# Substitutions in a minibinder against a flavin reductase like domain-containing protein

The target was a flavin reductase like domain-containing protein from Alphaproteobacteria.

Target sequence: MTFDLKDYRSALGSFATGVTIVTTLDSNGNGHGLTVNSFASVSLDPPLVLWCLGNKSDSYDLFSKCDAYAINILADNQGDLAMRFAGKGDQKLAAGDYAALETGSPVLPGTIAAFDTKVVQRIEAGDHLILIGQTLAYQRHDGQGLAYFRGQFGSTSALAKS

Starting binder sequence: GIYNIKTEAETEAAIAKFEKILAETNSEELDEALNWLKFPYKQYLATDDPESKEKILRFINEFADDAQETIEAERQ

Computed backbone of the complex, before any changes:
């Protein structure tokens, strides 16, 4: 490894993203969430999305083996939710705190979009696992997104008139 | 938990400690934990309401604990 890793991460962070909570159910039917910014669309036909699971994640065993997950795209007023699911340890969802669409994967209230997926491919890639899901159902709502840029949280907005 | 931060000064001391260790180790996991710690800290500085400040301090302490746990895990 020849890079200054902090500088390399800063360079990667120059690509502004939204913030998501990826959710699934465990074998006991309990919901779990994990805050990530690695969401991307892949295909419209079939409708495919992806996210990247870090090999060192405390939730690796759960998410690497899940058959379904939901992507919950956070609104700009959901920074507390993003922080709750970003910490170490397993952050469970209370049974009354979410809905479901097709797979049972938790769909969180107040988000600006959700994609409920079945996993169709897992690709090992360096220190991450890429999880490609086929969207079975989705929701979209009005609002501004929670944004992430070079380690800073913000809100999406139209360009300001100077 | 490991930390019981209650003040701005204590938060800044923890951040300074973690930044020094980050400069020595170049740890990606510590850098990420430190970035998560700074987000509620900005909210803490911007908030006047005591009840909100108390809730924000819980996040500050959780992420400080995460940073410390990362440091200890990497030394193993």
């Amino acid at each position: 490894m020849t890079f200054d890793l902090k500088d390399y991460r800063s360079a990667l962070g120059s690509f502004a993203t939204g913030v998501t909570i990826v959710t699934t159910l465990d074998s006991n039917g309990n919901g779990h969430g994990l805050t990530v910014n690695s969401f991307a669309s892949v295909s419209l036909d079939p409708p495919l999305v992806l996210w990247c699971l870090g090999n060192k994640s405390d939730s690796y065993d759960l998410f690497s083996k899940c058959d379904a997950y939901a992507i919950n795209i956070l609104a700009d007023n959901q920074g507390d939710l993003a922080m709750r699911f970003a910490g170490k340890g397993d952050q469970k969802l209370a049974a009354g705190d979410y809905a479901a669409l097709e797979t049972g994967s938790p769909v969180l209230p107040g988000t600006i979009a959700a994609f409920d997926t079945k996993v169709v491919q897992r690709i090992e890639a360096g220190d991450h696992l890429i999880l490609i899901g086929q969207t079975l159902a989705y929701q979209r709502h009005d609002g501004q997104g929670l944004a992430y840029f070079r380690g800073q949280f913000g809100s999406t907005s139209a360009l300001a008139k100077s | 938990g490991i930390y019981n931060i209650k003040t701005e000064a204590e938060t800044e001391a923890a951040i300074a400690k973690f930044e020094k260790i980050l400069a020595e180790t170049n740890s990606e996991e510590l850098d990420e934990a430190l970035n998560w710690l700074k987000f509620p800290y900005k909210q803490y500085l911007a908030t006047d309401d005591p009840e909100s400040k108390e809730k924000i301090l819980r996040f500050i302490n959780e992420f400080a604990d995460d940073a410390q746990e990362t440091i200890e895990a990497e030394r193993q």

Every structure and binding outcome described here was predicted by computation rather than measured.

1. The first variant carried N26D, in a binder loop where the asparagine only grazed target residues D4, L5 and K6. According to the structural model, the substitution decreased binding, and the starting design remained the incumbent. The variant could not be placed on the target with confidence, so no contacts explained the loss. One possibility was that the added negative charge was unwelcome beside target D4.

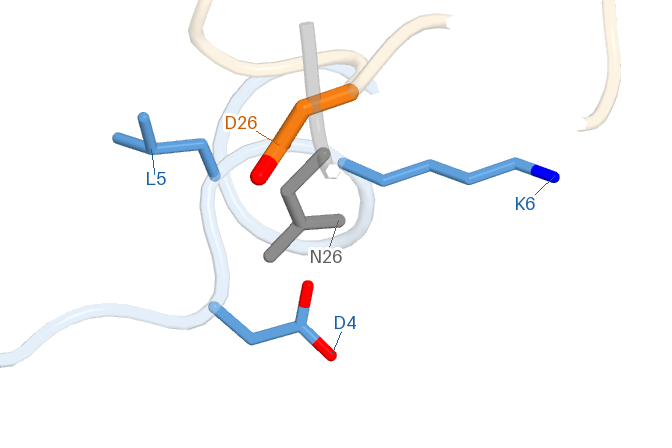
N26D laid onto the earlier design's pose, with the old side chain in gray, the new one in orange and target D4, L5 and K6 in blue. These views use one predicted model apiece and draw its polar contacts as dashes; the discussion ignores those that don't recur across predictions.

2. S52R replaced a serine in binder helix 3 that had no stable contact with the target. Upon this substitution, the complex was predicted to form far more readily, and the variant became the incumbent. R52 made a salt bridge with target D80, as did binder K55, about one helical turn away. The long, positively charged arginine probably reached a carboxylate that serine was too short to engage.

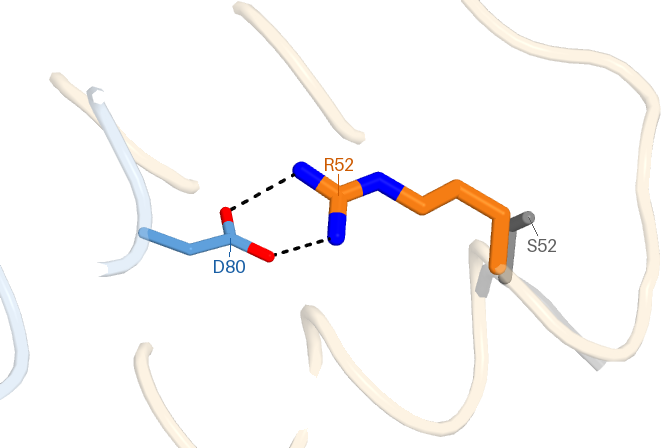
S52R with target D80.

3. In binder helix 2, F39I replaced a phenylalanine that lay against target G79, M83 and F153. With isoleucine in its place, the target was expected to be held more tightly, and F39I joined S52R in the incumbent. I39 rested on target Y148 and F153; nearby, binder K42 settled against target Q152, while binder W36 lost contact with target A82. The smaller, branched side chain may have fitted the aromatic patch better while keeping the position hydrophobic.

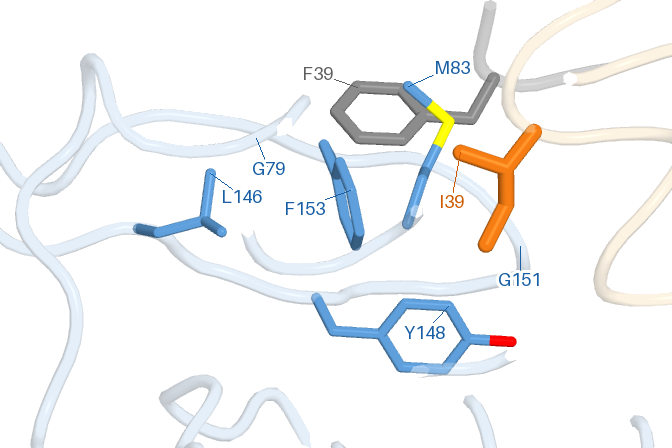
F39I with target G79, M83, L146, Y148, G151 and F153.

4. E51A removed a glutamate from binder helix 3 that made no lasting contact with the target. Carrying E51A, the binder was predicted to attach with about equal firmness, and the incumbent was retained. The alanine made no stable contact either, which suggested that this position contributed little to the interface despite lying next to binder R52.

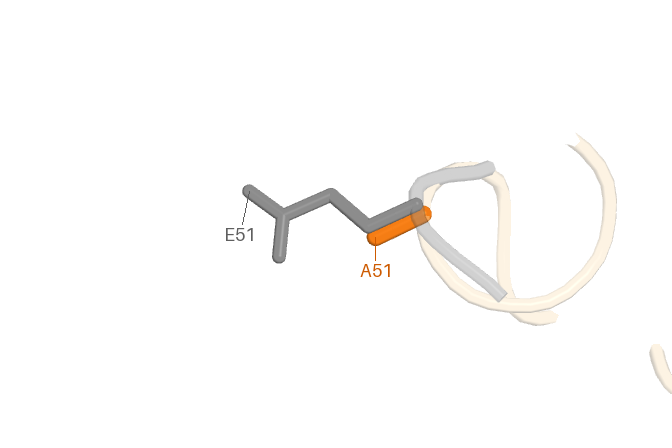
E51A, with no target residue close enough to be drawn.

5. N26F+N35Y+K38R altered the binder's loop and helix 2. In the incumbent, N26 rested on target L5, N35 lightly brushed target R9, and K38 lay near the similarly charged target K6. Modelled binding of this mutant was diminished, and it was set aside. Y35 lay against target R9, Y148 and G151 and hydrogen-bonded to the G151 backbone, but F26 only skimmed target M1, and R38 kept a positive charge near target K6. The tyrosine's new contacts thus came with a net loss that could not be assigned to any one substitution.

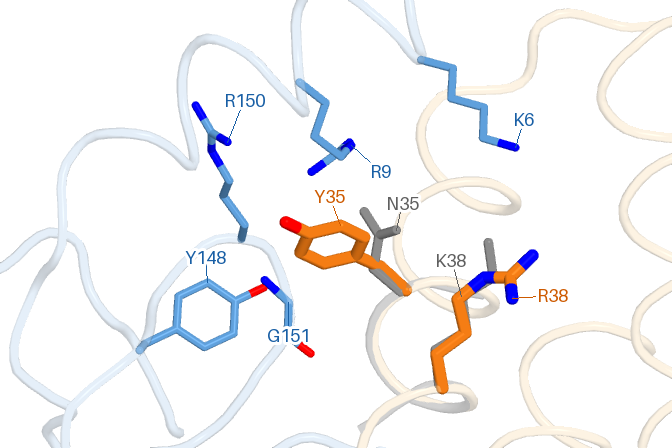
N35Y and K38R with target K6, R9, Y148, R150 and G151.

6. E29Y replaced a glutamate in binder helix 2 that touched target K56 and formed a salt bridge with target K88. For this variant, predicted binding deteriorated sharply, and the incumbent stood. No reliable bound arrangement emerged, so the tyrosine's contacts were unknown. A bulky aromatic ring may have been a poor fit beside two loop lysines that had accommodated a flexible polar side chain.

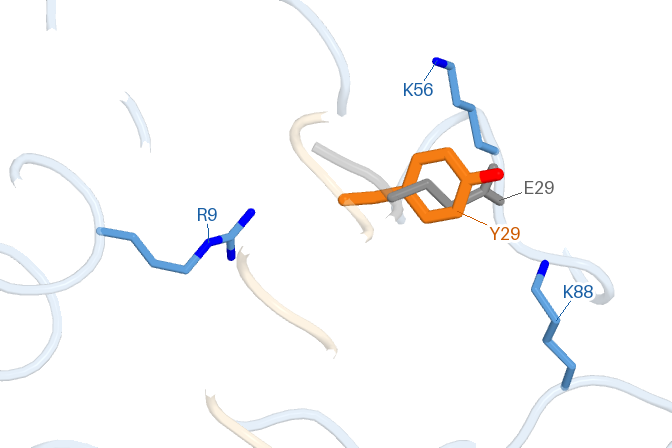
E29Y laid onto the earlier design's pose, with target R9, K56 and K88.

7. F59Y added a hydroxyl to a ring in binder helix 3 that sat against target D80 and M83. According to the structural model, the substitution decreased binding, and phenylalanine was kept. Y59 retained both contacts and added a hydrogen bond to the backbone of target D80. A hydroxyl must shed water to enter an interface, and the new bond may not have repaid that cost.

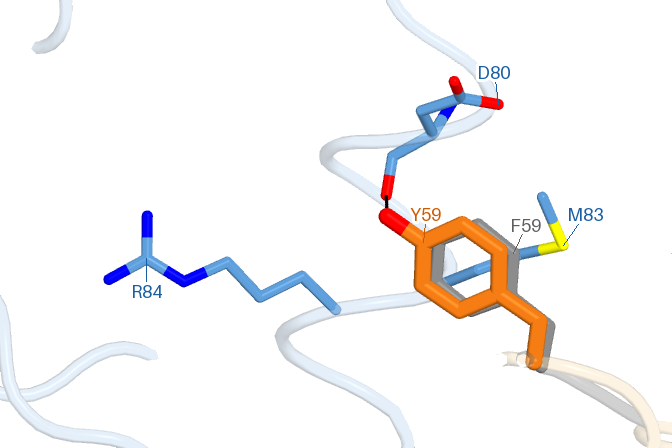
F59Y with target D80, M83 and R84.

8. E19A+E29Y+K38A removed charges from binder helices 1 and 2. E19 had formed a salt bridge with target K6, E29 had engaged target K56 and K88, and K38 had lain close to the like charge of target K6. Upon these substitutions, the complex was predicted to form far less readily, and none was kept. The binder's position on the target was uncertain. Since E29Y alone had produced a large loss, it could have sufficed here, and the effects of the alanines remained unresolved.

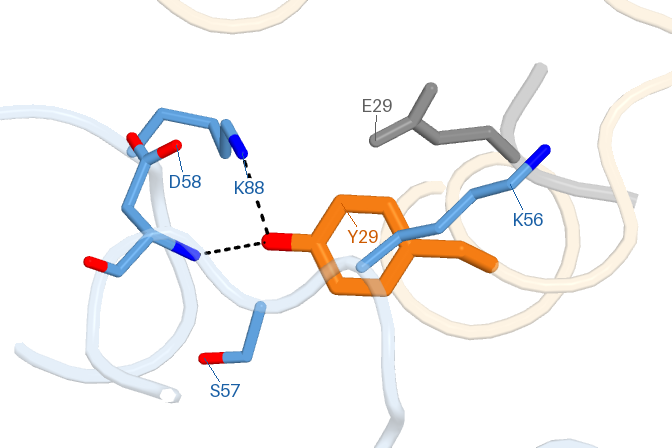
E29Y with target K56, S57, D58 and K88.

9. E62K reversed the charge of a residue in binder helix 3 that had no consistent target contact. With the lysine in place, the target was expected to be held more tightly, and this variant became the incumbent. K62 hydrogen-bonded to the backbone of target A86 and K88. Binder E28 also gained a backbone hydrogen bond with target R9, and binder I39 reached target G151. The likely advantage was that lysine, unlike glutamate, could donate hydrogen bonds to the loop's carbonyl oxygens.

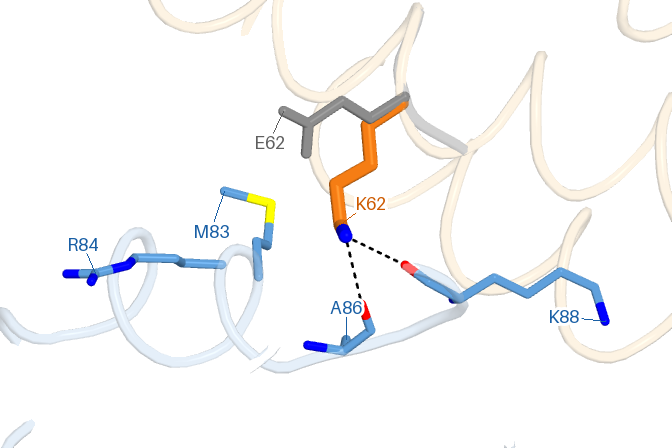
E62K with target M83, R84, A86 and K88.

10. E29Q neutralised the helix 2 glutamate, which in this incumbent lay against target K56. Carrying E29Q, the binder was predicted to attach about as firmly as before, so E29 stayed. Q29 preserved the contact with target K56; elsewhere, binder K55 regained a salt bridge with target D80, and binder I39 lost target G151. Set beside E29Y, the result suggested that size and flexibility mattered more than negative charge at this position.

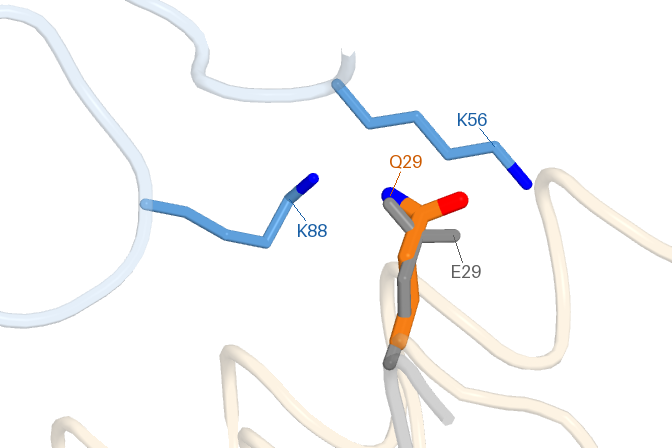
E29Q with target K56 and K88.

11. I56L+R58G+A73E changed three residues of binder helix 3, none of which had been in sustained contact with the target. Computed binding of this mutant was enhanced, and all three substitutions passed into the incumbent. E73 formed a salt bridge with target K88, and binder K55 paired with target D80, while L56 and G58 made no stable contacts. The new charge pair was a plausible contributor, but indirect effects on the helix were also possible, and no substitution could be credited individually.

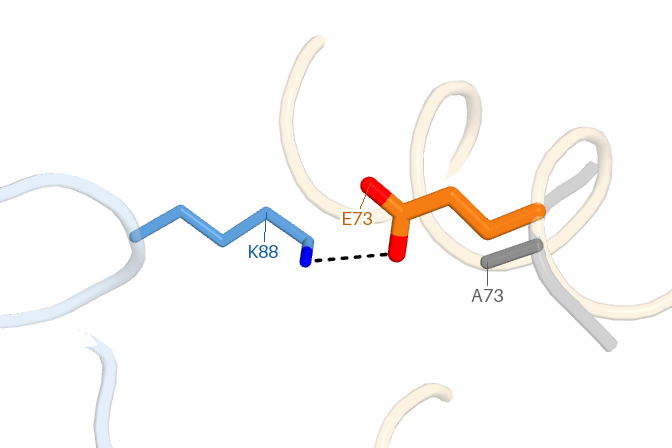
A73E with target K88.

12. E28F+R52Y+D66W placed aromatic rings in binder helices 2 and 3. E28 had lain near the similarly charged target D127, R52 had paired with target D80, and D66 had rested on target K88 while hydrogen-bonding to its backbone. For this variant, predicted binding deteriorated, and the incumbent was retained. F28 met target R9, Y52 touched and hydrogen-bonded to target D80, and W66 covered target G87 and K88. Among other shifts, binder E29 moved from target K56 to K88, and binder E69 lost its contact with K88. The added packing may not have compensated for the lost salt bridge and backbone bond, although the individual effects were not separable.

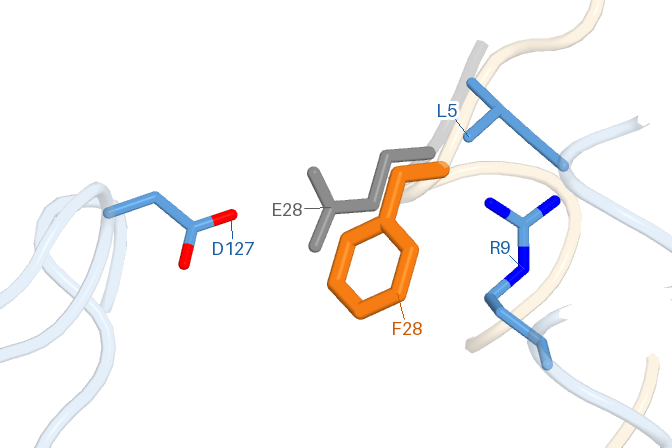
E28F with target L5, R9 and D127.

13. R52H replaced only the binder arginine that formed a salt bridge with target D80. According to the structural model, the substitution decreased binding, and R52 was kept. H52 scarcely reached target D80, although binder K55 now leaned on that residue and binder F59 on target R84. Histidine is shorter than arginine and mostly uncharged at neutral pH. Together with the serine and tyrosine designs, this pointed to a preference for a long, positive side chain.

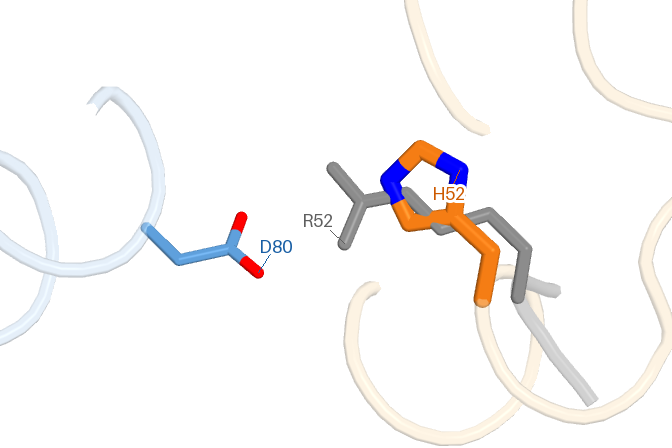
R52H with target D80.

14. P40L replaced a proline within binder helix 2 that rested on target M83. Upon this substitution, the complex was predicted to form far less readily, and the proline stayed. L40 still touched target M83, and binder F59 gained target R84, but binder E19, W36 and K42 lost their contacts with target K6, T35 and Q152, respectively. Such scattered losses suggested a change in how the binder was seated, perhaps because leucine was too bulky or because proline had given the helix a useful bend.

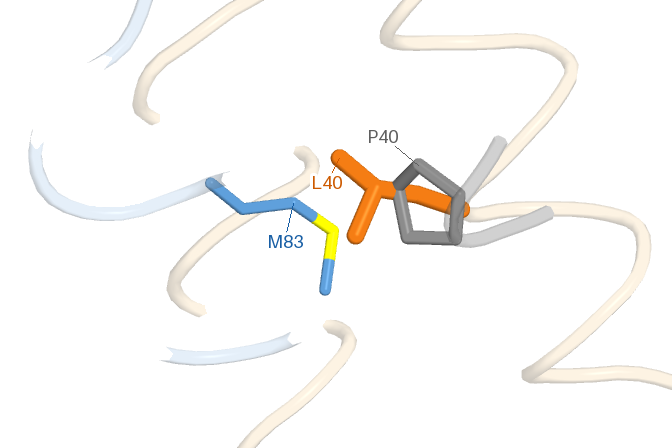
P40L with target M83.

15. G58D introduced a carboxylate into binder helix 3, at a glycine with no persistent target contact. With aspartate there, the target was expected to be held about equally tightly, and the incumbent was unchanged. D58 found no stable partner on the target. The salt bridge between binder K55 and target D80 disappeared, which implied that this pairing was dispensable.

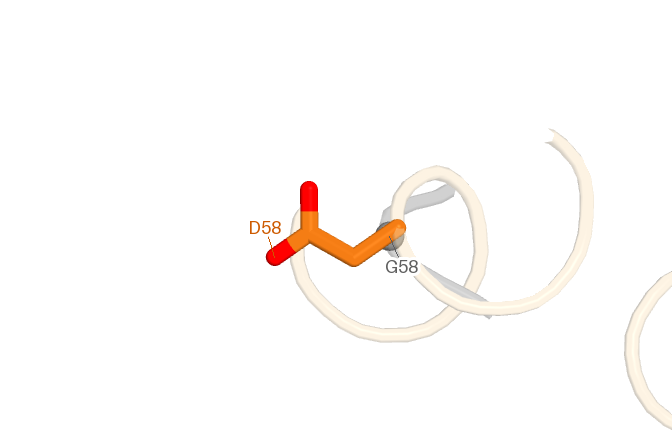
G58D, with no target residue near enough to be shown.

16. N26W+W36E+E73G spanned the binder's loop and helices 2 and 3. N26 had touched target L5, W36 had nestled against target T35, M83, A86 and F153, and E73 had paired with target K88. Carrying these substitutions, the binder was predicted to attach far less firmly, and the variant was discarded. W26 spread across target L5, K6 and R9, but E36 made only glancing contact with target A86 and G87, and G73 had no stable contact. Exchanging a large ring for a charge on a mostly nonpolar surface was the likeliest cause, though W36E was not tested alone.

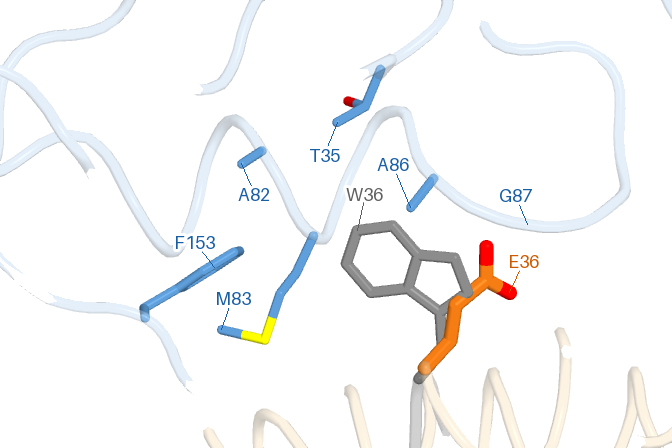
W36E with target T35, A82, M83, A86, G87 and F153.

17. E73F replaced the glutamate near the end of binder helix 3 that formed a salt bridge with target K88. Modelled binding of this mutant was essentially preserved, and the incumbent kept E73. F73 made no lasting contact with the target. The salt bridge therefore appeared to be worth little by itself, which cautioned against attributing the gain from I56L+R58G+A73E to it.

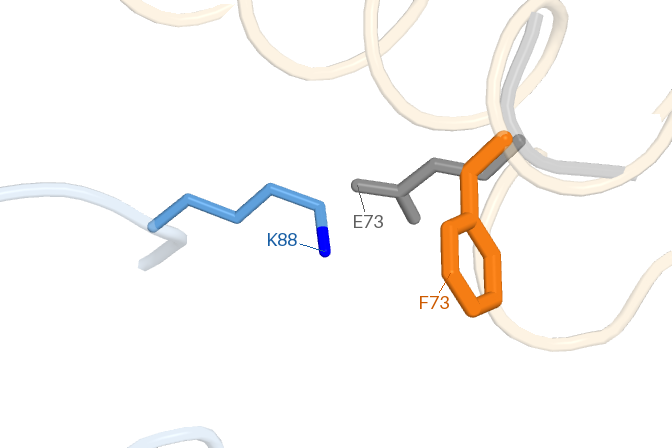
E73F with target K88.

18. K42N shortened and neutralised a side chain in binder helix 2 that lay against target Q152. For this variant, predicted binding persisted largely unchanged, and K42 was retained. N42 was only just within reach of target Q152, so close contact with that residue seemed to matter little.

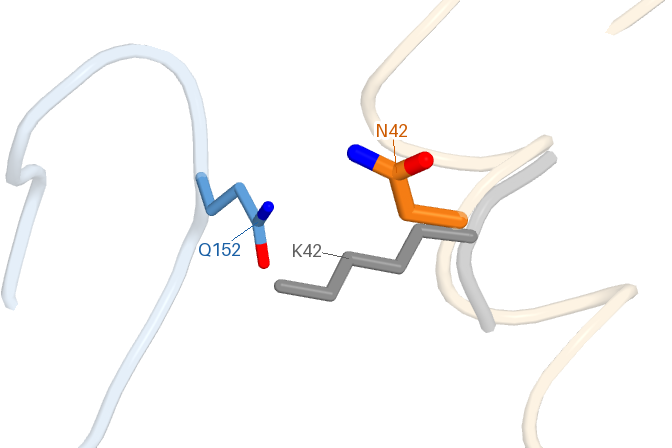
K42N with target Q152.

The best design overall was the incumbent established in variant 11, which carried F39I+S52R+I56L+R58G+E62K+A73E. Its predicted binding was far better than that of the starting design, and its interface was modelled with confidence.

Final binder sequence: GIYNIKTEAETEAAIAKFEKILAETNSEELDEALNWLKIPYKQYLATDDPERKEKLLGFINKFADDAQETIEEERQ

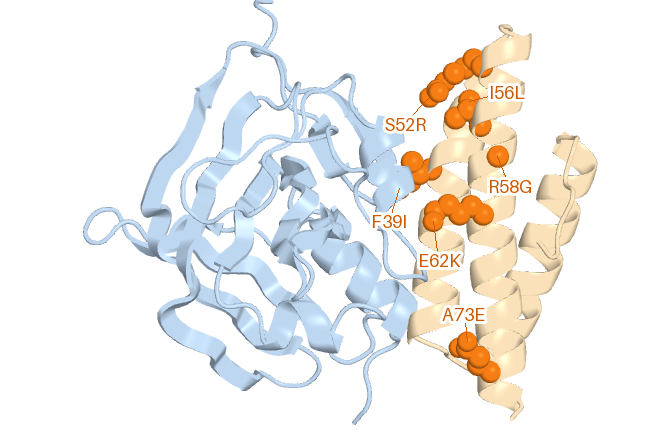
The whole final complex, with the target in pale blue, the binder in pale orange and the side chains that differ from the start as orange spheres.

Taken together, the predictions favored a binder that covered the nonpolar surface around target M83, A86, Y148 and F153 with closely fitting side chains. Binder helix 2 supplied a large aromatic at W36, a branched aliphatic at I39 and a proline at P40, while helix 3 supplied the nonpolar rings of F59 and F63, the latter never varied. Around this core, they favored a long, positive side chain at binder position 52, facing target D80, and a lysine at position 62 to bond with the target backbone near A86. Binder position 29 suited glutamate or glutamine, and asparagine fared best at 26, whereas positions 42, 51, 58 and 73 tolerated the single substitutions tried.

The predictions weighed most heavily against tyrosine at binder position 29, leucine at 40 and the combination that put a charge in place of W36. They also disfavored aspartate at 26, histidine at 52 and tyrosine at 59. Additional contacts were no guarantee of improvement, since several variants gained aromatic packing or hydrogen bonds and were nevertheless predicted to bind more weakly.